Designing a minibinder against a bacterial PIN domain nuclease

How can a small helical protein grip a surface that mixes greasy side chains, small polar ones and exposed backbone? This site on the PIN domain nuclease of a bacterial toxin-antitoxin system poses that problem. Covering nonpolar groups is favorable, but a polar group that loses its water needs a new partner.

Target sequence: MKLLLDTQAFLWMQVSPERLGPKAIRLVQDPANELLLSSASSWEIAIKYAIDKLPLPEPPSKYVPDRMASSGVTALPIAHSHALHVADLPQHHRDPFDRLIIAQARMDRLTVLTADRTFDKYDVKVRWAA

Starting binder, 84 residues: SIKERIRGLLEDIRRALGKGSEEAQFEIGLAQRLVKRFGDSFSPEARERLLRALKAHARRAAELNPESKEEIERLLREAEEVIA

The two are predicted to dock like this:
């Protein structure tokens, strides 16, 4: 399946895989699954790093592409239609990054890997990271 | 084949890690996934990408489990020779 990682699930894969549940570990290690990371997640990581809320061993412009390449994670770009679809989402989240990930998953019919149970309130397929 | 030899080396690394580090085992699991998804292309560019990814995973696994570091680095050198 095509599995869209939210920001937290991606970071857990890289630095805290013990936080992934056993089903999530099987999903991300299964070669039949395509793993995707949204540009929204890269943007969130870059912001949190720049304001000292997310320490990384190197700048995100190197860290994120390098870890995507070595983990076999494919980039998912944001189209204008994805960004505009956010306006049609119910108001369950305040986090604009999560709302954009949900919009992409709805429009591209992707399954989301997340630990945030709020994602289940949207019309998207969810698999649990924890 | 190159893929089969690399798969065998990755299994040897997992055995060298034992049960002592779930994080290190996870790193090797990601490398195993990558090898299985790697095409049968053996272009110099494809080999270089594969080797760079294997080095990254094995080095992170060795950092997470220092007791196995020397064995992991030895097995990584064997993988370099197979891919080169």
């Amino acid at each position: 399946m095509k599995l869209l990682l939210d920001t937290q699930a991606f970071l857990w894969m890289q630095v805290s895989p013990e936080r992934l549940g056993p089903k999530a570990i099987r999903l991300v290690q299964d070669p039949a699954n395509e793993l995707l990371l949204s540009s929204a997640s890269s943007w969130e990581i870059a912001i949190k790093y720049a304001i000292d809320k997310l320490p990384l061993p190197e700048p995100p412009s190197k860290y994120v592409p390098d870890r995507m390449a070595s983990s076999g994670v494919t980039a998912l770009p944001i189209a204008h239609s994805h960004a505009l679809h956010v306006a049609d989402l119910p108001q369950h989240h305040r986090d604009p990054f999560d709302r954009l990930i949900i919009a992409q998953a709805r429009m591209d019919r992707l399954t989301v890997l997340t630990a945030d149970r709020t994602f289940d309130k949207y019309d998207v397929k969810v698999r649990w990271a924890a | 084949s190159i893929k089969e030899r690399i798969r065998g080396l990755l299994e040897d690394i997992r055995r060298a890690l034992g049960k002592g580090s779930e994080e290190a085992q996870f790193e090797i699991g990601l490398a195993q996934r990558l090898v299985k998804r790697f095409g049968d292309s053996f272009s110099p560019e494809a080999r270089e990408r594969l080797l760079r990814a294997l080095k990254a995973h094995a080095r992170r696994a060795a950092e997470l489990n220092p007791e196995s570091k020397e064995e992991i680095e030895r097995l990584l050198r064997e993988a370099e020779e197979v891919i080169a």

All structures and outcomes here are computed by a structure prediction model, and none is measured experimentally. Each step modifies the best design so far and is compared with it. Target residues are marked as such; all others belong to the binder.

Step 1. What does p.Leu30Ile/p.Arg33Val/p.Lys36Arg do? All three sit in helix 2. Leu30 grazes target Met13 and Val28, Lys36 rests on target Pro31, and Arg33 hydrogen-bonds to the backbone of target Val28, Asp30, Asn33, Ser71 and Gly72.

Prediction: The trio is expected to reduce affinity greatly, and no reliable binding pose emerges. Valine cannot make arginine's side-chain hydrogen bonds, a plausible cause, though not isolated here.

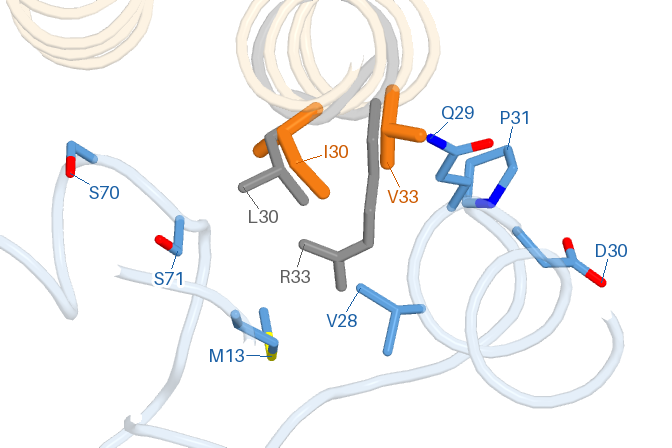
Close-up of p.Leu30Ile/p.Arg33Val near target Val28, Asp30 and Pro31, with old side chains gray, new ones orange and target residues blue. Throughout, dashed lines are the polar contacts of just the one model drawn; the text goes by what most predictions agree on, which may be fewer bonds.

Step 2. What happens with p.Arg33Gln alone? Besides bonding to backbone, Arg33 lies against target Gln29, Pro31 and Leu35.

Prediction: This is expected to reduce affinity sharply, again leaving the pose uncertain. Glutamine is polar but shorter and neutral, and probably cannot reach several backbone carbonyls at once as arginine can.

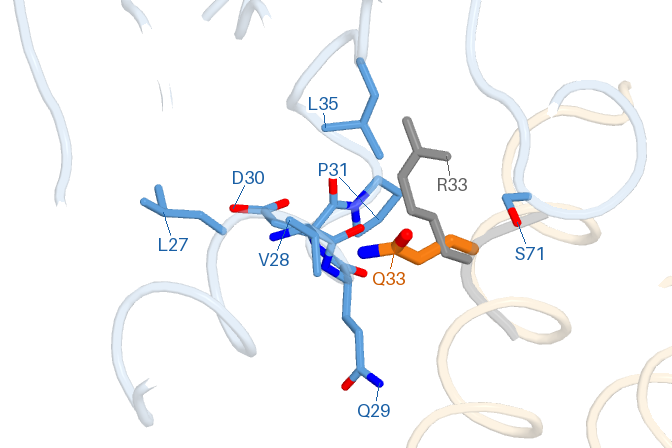
p.Arg33Gln laid onto the earlier pose, near target Val28, Asp30 and Pro31.

Step 3. How does p.Glu27Thr/p.Leu34Lys fare? In helix 2, Glu27 brushes target Gln14, and Leu34 lightly meets target Ala69, Ser70 and Gly72.

Prediction: The pair is expected to reduce affinity greatly, with no dependable pose. Such light contacts do not explain so large a loss.

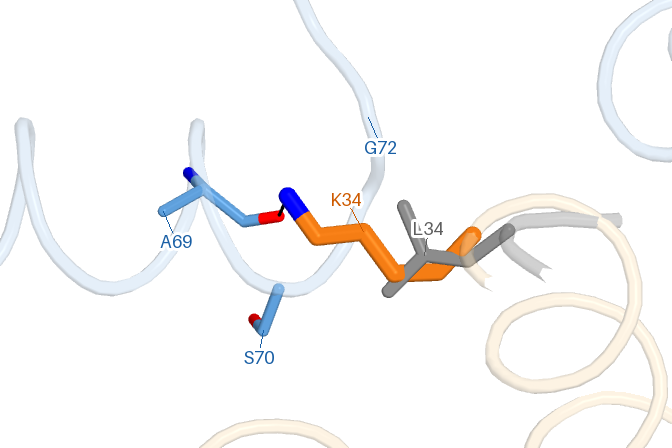
p.Leu34Lys beside target Ala69, Ser70 and Gly72.

Step 4. What about p.Glu23Asp/p.Phe26Lys/p.Arg37Ile, all in helix 2? Glu23 touches target Pro17 and Glu18, Phe26 covers a patch including target Met13, Pro17, Leu20 and Ile25, and Arg37 bonds to the backbone of target Pro31 and Asn33.

Prediction: These substitutions are expected to reduce affinity severely, and the binder finds no convincing placement. Putting a charge on the greasy patch and removing Arg37's bonds could both contribute.

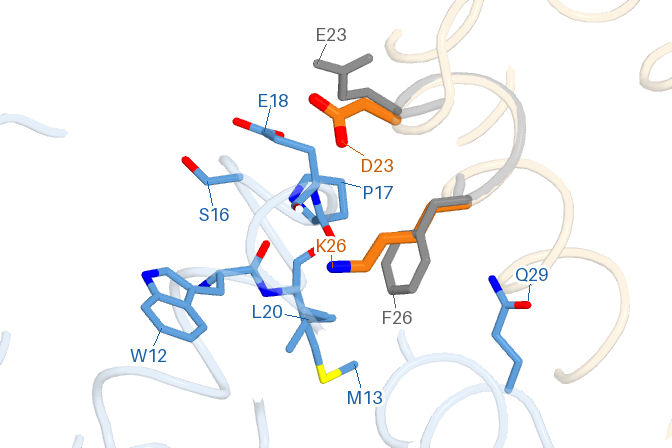
p.Glu23Asp/p.Phe26Lys laid onto the earlier pose, near target Met13, Pro17 and Glu18.

Step 5. What follows from p.Glu23Ala/p.Gln25Lys? Glu23 sits close to the like charge of target Glu18, while Gln25, also in helix 2, has no lasting target contact.

Prediction: The pair is expected to enhance affinity and becomes the best design so far. Ala23 still rests on target Pro17, and Lys25 just reaches target Gln29. Relief of charge repulsion is a likely reason, although neither substitution is tested alone.

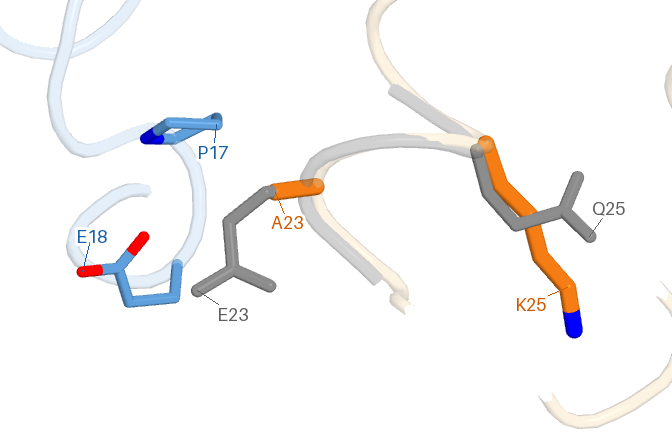
p.Glu23Ala/p.Gln25Lys with target Pro17 and Glu18.

Step 6. What does p.Glu27Tyr/p.Arg33Gln/p.Ala53Val bring? Glu27 skims target Gln14, Arg33 holds its backbone network, and Ala53 in helix 3 lies against target Ser70.

Prediction: The set is expected to reduce affinity. The binder shifts: Tyr27 bonds to the backbone of target Met13 and Gln14, and Asp12 pairs with target Arg67, but Val53 loses contact and Gln33 makes none of arginine's bonds. The gains apparently fail to cover the losses.

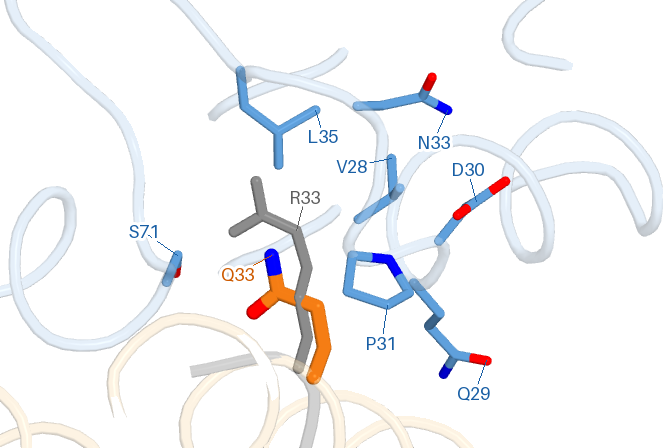
p.Arg33Gln near target Gln29, Asp30 and Pro31.

Step 7. How does p.Glu27Ala/p.Leu34Ile/p.Arg74Glu compare? Glu27 and Leu34 touch the target only lightly, and Arg74 in helix 4 makes no steady contact.

Prediction: It is expected to reduce affinity. Ile34 settles against target Ser70, Ser71 and Gly72, Ala27 and Glu74 make no steady contact, and Arg60 leaves target Arg67. These changes offer no clear explanation.

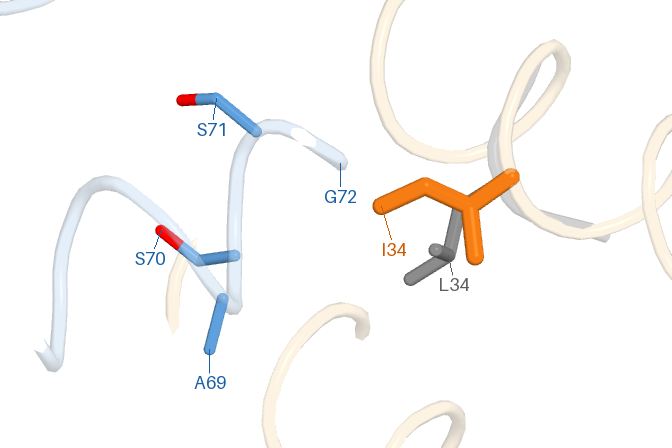
p.Leu34Ile beside target Ser70, Ser71 and Gly72.

Step 8. What results from p.Glu27Lys/p.Lys36Ala/p.His57Ile? Glu27 grazes target Gln14, Lys36 lies on target Pro31, and His57 in helix 3 bonds to the backbone of target Ser70.

Prediction: The combination is expected to enhance affinity, and all three are carried forward. Lys27 bonds to the backbone of target Met13 and Gln14, plausibly because its amine can donate to carbonyls as a carboxylate cannot. Ala36 keeps its contact. Ile57 and Ala53 leave the target, while in helix 1 Arg5 engages target Ala69 and Leu9 meets target Ser70. The credit cannot be divided.

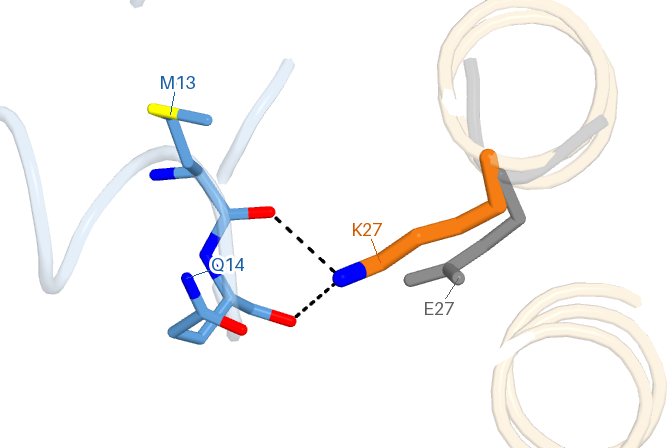
p.Glu27Lys with target Met13 and Gln14.

Step 9. What does p.Leu9Ala do? Leu9 now presses against target Ser70.

Prediction: This single substitution is expected to enhance affinity greatly, giving a new best design so far. Ala9 only brushes the serine. Leucine probably crowds this spot, and a methyl group may let helix 1 sit more comfortably.

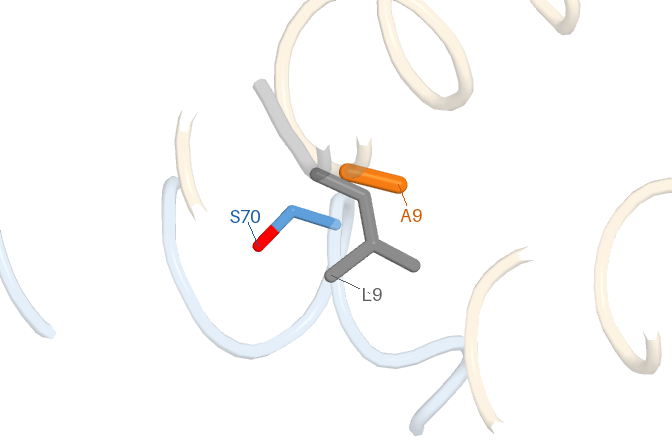
p.Leu9Ala beside target Ser70.

Step 10. What is the effect of p.Lys27Pro? Lys27 bonds to the backbone of target Met13 and Gln14.

Prediction: Proline is expected to reduce affinity greatly. It makes no steady contact, the pose moves, and Arg5 and Asp12 lose their bonds to target Ala69 and Ser70. Besides lacking a donor, proline probably distorts helix 2.

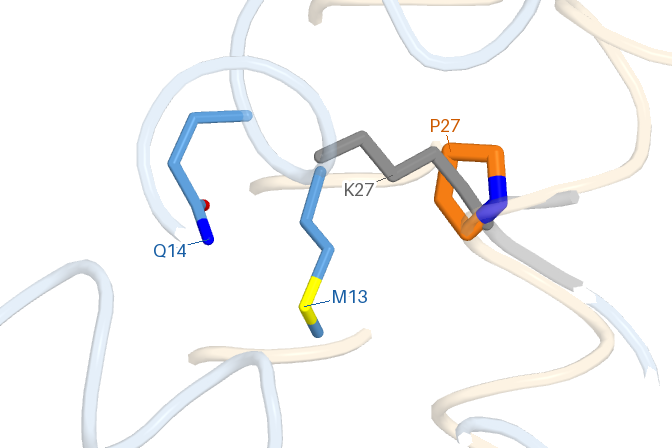
p.Lys27Pro near target Met13 and Gln14.

Step 11. How about p.Gly8Ser/p.Ala9Val/p.Leu30Ile? Gly8 and Ala9 skim target Ser70, while Leu30 now nestles against target Met13, Val28 and Ser71.

Prediction: Together they are expected to reduce affinity. Ser8 and Val9 both press on target Ser70, Ile30 loses target Met13, and Arg5, Lys19 and Lys27 each lose a bond to target backbone. Renewed crowding near the serine would fit step 9.

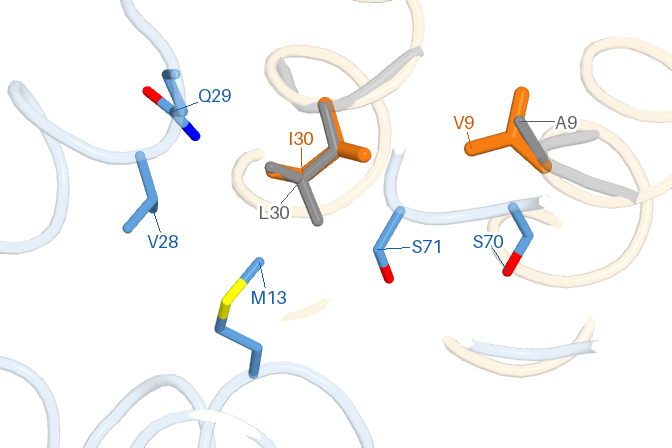
p.Ala9Val/p.Leu30Ile with target Met13, Val28 and Ser70.

Step 12. What comes of p.Arg5Glu/p.Lys27Ile/p.Leu34Asp? Arg5 bonds to the backbone of target Ala69, Lys27 to that of target Met13 and Gln14, and Leu34 sits loosely by target Gly72.

Prediction: These are expected to reduce affinity greatly. Glu5 loses contact, Ile27 merely grazes target Met13, and Asp34 lies against target Gly72. Losing donors while placing an acid near backbone carbonyls may be responsible.

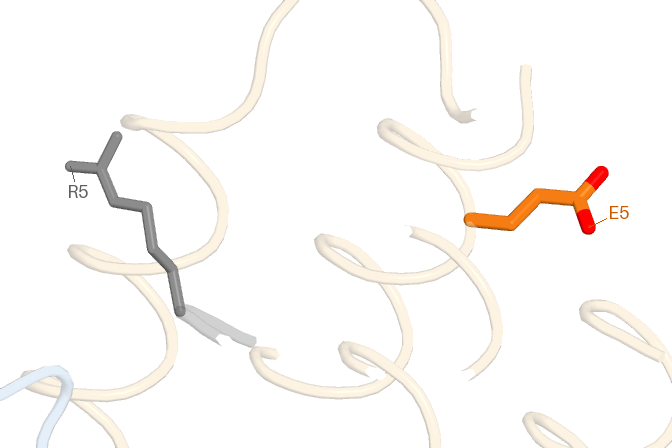
p.Arg5Glu, with the old binder laid onto the new pose and no target residue close enough to draw.

Step 13. What does p.Arg5Pro do alone? Arg5 both rests on target Ala69 and bonds to its backbone.

Prediction: It is expected to leave affinity about unchanged and is not kept. Pro5 retains the packing without the bond, suggesting that this bond is dispensable. Proline is probably easier to accommodate near the start of a helix.

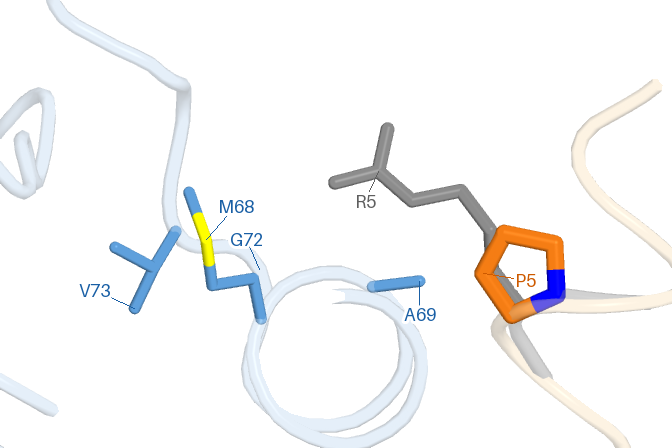
p.Arg5Pro near target Ala69.

Step 14. How does p.Arg33Met/p.Leu34Gln/p.Ala36Ile fare? Arg33 now bonds to the backbone of target Asp30, Asn33 and Gly72, Leu34 brushes target Ser70 and Gly72, and Ala36 touches target Pro31.

Prediction: The trio is expected to reduce affinity. Met33 and Ile36 both lie on target Pro31, and Gln34 bonds to the backbone of target Ser70. Methionine offers length without donors, so the missing arginine network is again a likely cause.

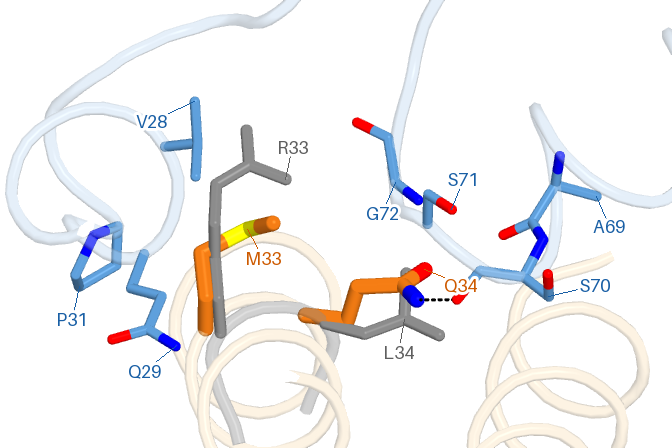
p.Arg33Met/p.Leu34Gln with target Pro31, Ser70 and Gly72.

Step 15. What happens with p.Leu30Ile/p.Phe38Tyr? Leu30 contacts target Met13, Val28 and Ser71, and Phe38 in helix 2 just reaches target Gly72.

Prediction: The pair is expected to leave affinity much the same and is not adopted. Ile30 keeps target Val28 and Ser71, and Tyr38 stays peripheral. Isoleucine thus seems tolerated, which points to the other substitutions in steps 1 and 11.

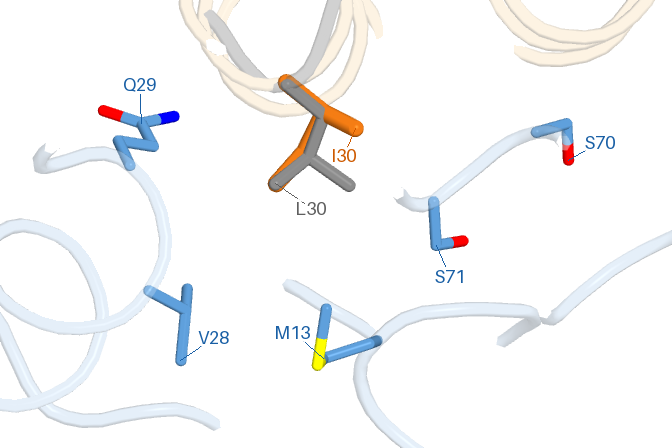
p.Leu30Ile near target Met13, Val28 and Ser71.

Step 16. What about p.Gly20Tyr? Gly20 lies in the loop between helices 1 and 2, without steady target contact.

Prediction: It is expected to reduce affinity greatly. Tyr20 makes no steady contact either, yet Arg5 and Asp12 lose their target bonds. Glycine may permit a turn that positions helix 1, since it adopts backbone angles that other residues resist.

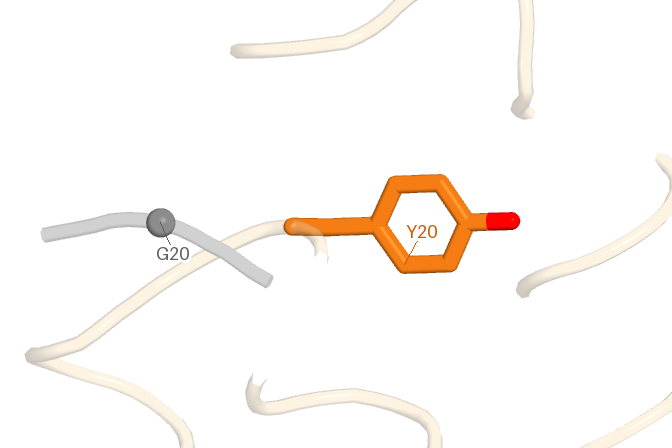
p.Gly20Tyr, with the old binder laid onto the new pose and no target residue close enough to draw.

Step 17. What does p.Arg5Gln/p.Phe26Tyr bring? Arg5 engages target Ala69, and Phe26 spans target Met13, Pro17, Leu20, Ile25, Val28 and Gln29.

Prediction: The pair is expected to reduce affinity. Gln5 preserves arginine's contacts. Tyr26 bonds to the backbone of target Met13 but no longer packs against target Ile25, Val28 or Gln29. Its hydroxyl may seat the ring poorly in this greasy patch.

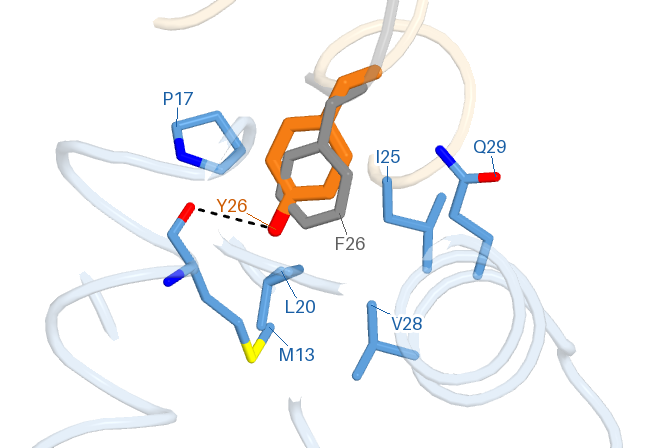
p.Phe26Tyr among target Met13, Pro17, Leu20 and Ile25.

Step 18. What is the effect of p.Leu30Tyr? Leu30 sits among target Met13, Val28 and Ser71.

Prediction: Tyrosine is expected to reduce affinity sharply. It bonds to the backbone of target Ser71 and Gly72 but leaves target Met13 and Val28. The ring is probably too large for a space that accepts leucine or isoleucine.

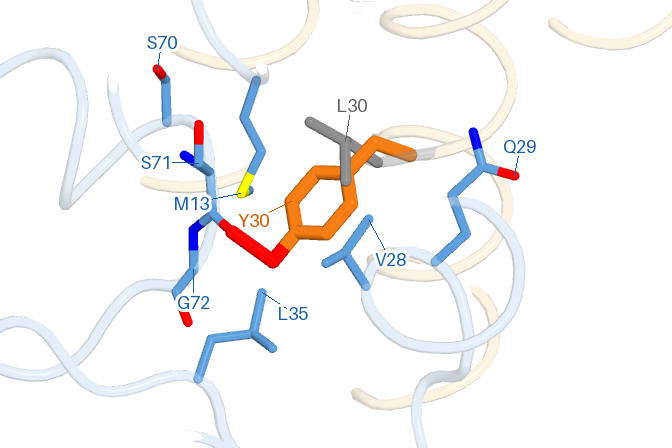
p.Leu30Tyr near target Met13, Val28, Ser71 and Gly72.

Step 19. How does p.Lys25Asn/p.Phe26Ile compare? Lys25 grazes target Gln29, and Phe26 covers the nonpolar patch.

Prediction: The pair is expected to leave affinity essentially level and is not retained. Asn25 keeps the light touch, Ile26 covers target Pro17 and Ile25, and Glu22 and Leu30 gain contacts. Nonpolar character may matter more at position 26 than an aromatic ring.

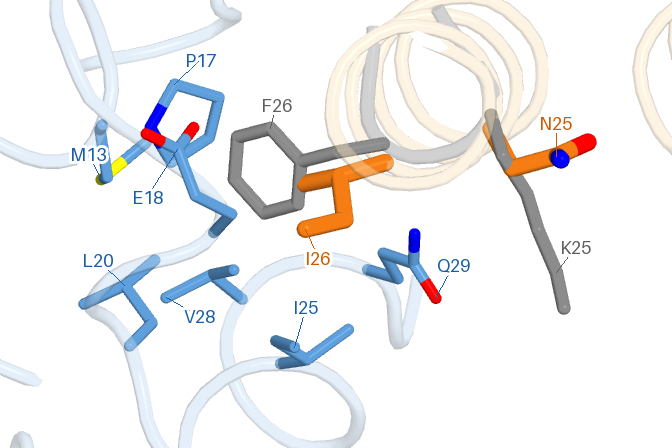
p.Lys25Asn/p.Phe26Ile with target Pro17, Ile25 and Gln29.

The overall best is the design from step 9, carrying p.Leu9Ala/p.Glu23Ala/p.Gln25Lys/p.Glu27Lys/p.Lys36Ala/p.His57Ile. Its interface is modelled with confidence, and its predicted affinity is far above that of the start.

Final sequence: SIKERIRGALEDIRRALGKGSEAAKFKIGLAQRLVARFGDSFSPEARERLLRALKAIARRAAELNPESKEEIERLLREAEEVIA

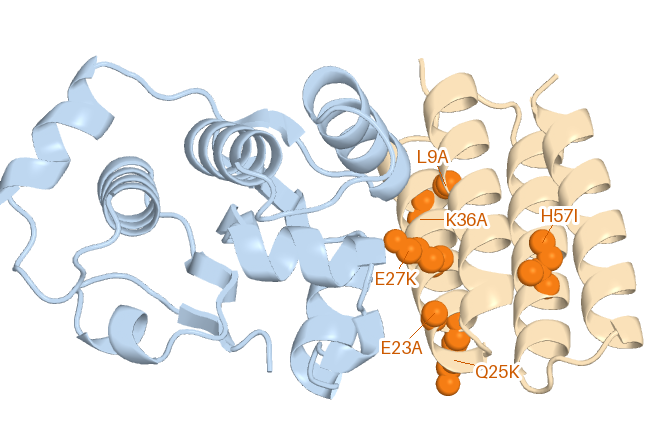
The final complex, with the target pale blue, the binder pale orange and side chains that differ from the start as orange spheres.

What does this target want from a binder? The predictions favor a helix 2 that combines nonpolar packing with donors aimed at target backbone. Arg33 has the strongest support, bonding around target Asp30, Asn33 and Gly72. Lys27 reaches target Met13 and Gln14, and Arg37 reaches target Pro31, though their individual worth is less certain. Between these anchors, the predictions favor phenylalanine or isoleucine at 26 and leucine or isoleucine at 30.

In helix 1, they favor a small Ala9 facing target Ser70, with Asp12 bonding to that serine and Gly20 kept in the following loop; position 5 is more forgiving. They argue against replacing Arg33, bulk at 9, proline at 27, tyrosine at 20 or 30 and, more tentatively, an acid at 23 beside target Glu18 or a polar side chain at 26. An extra hydrogen bond is not expected to help if it displaces good packing.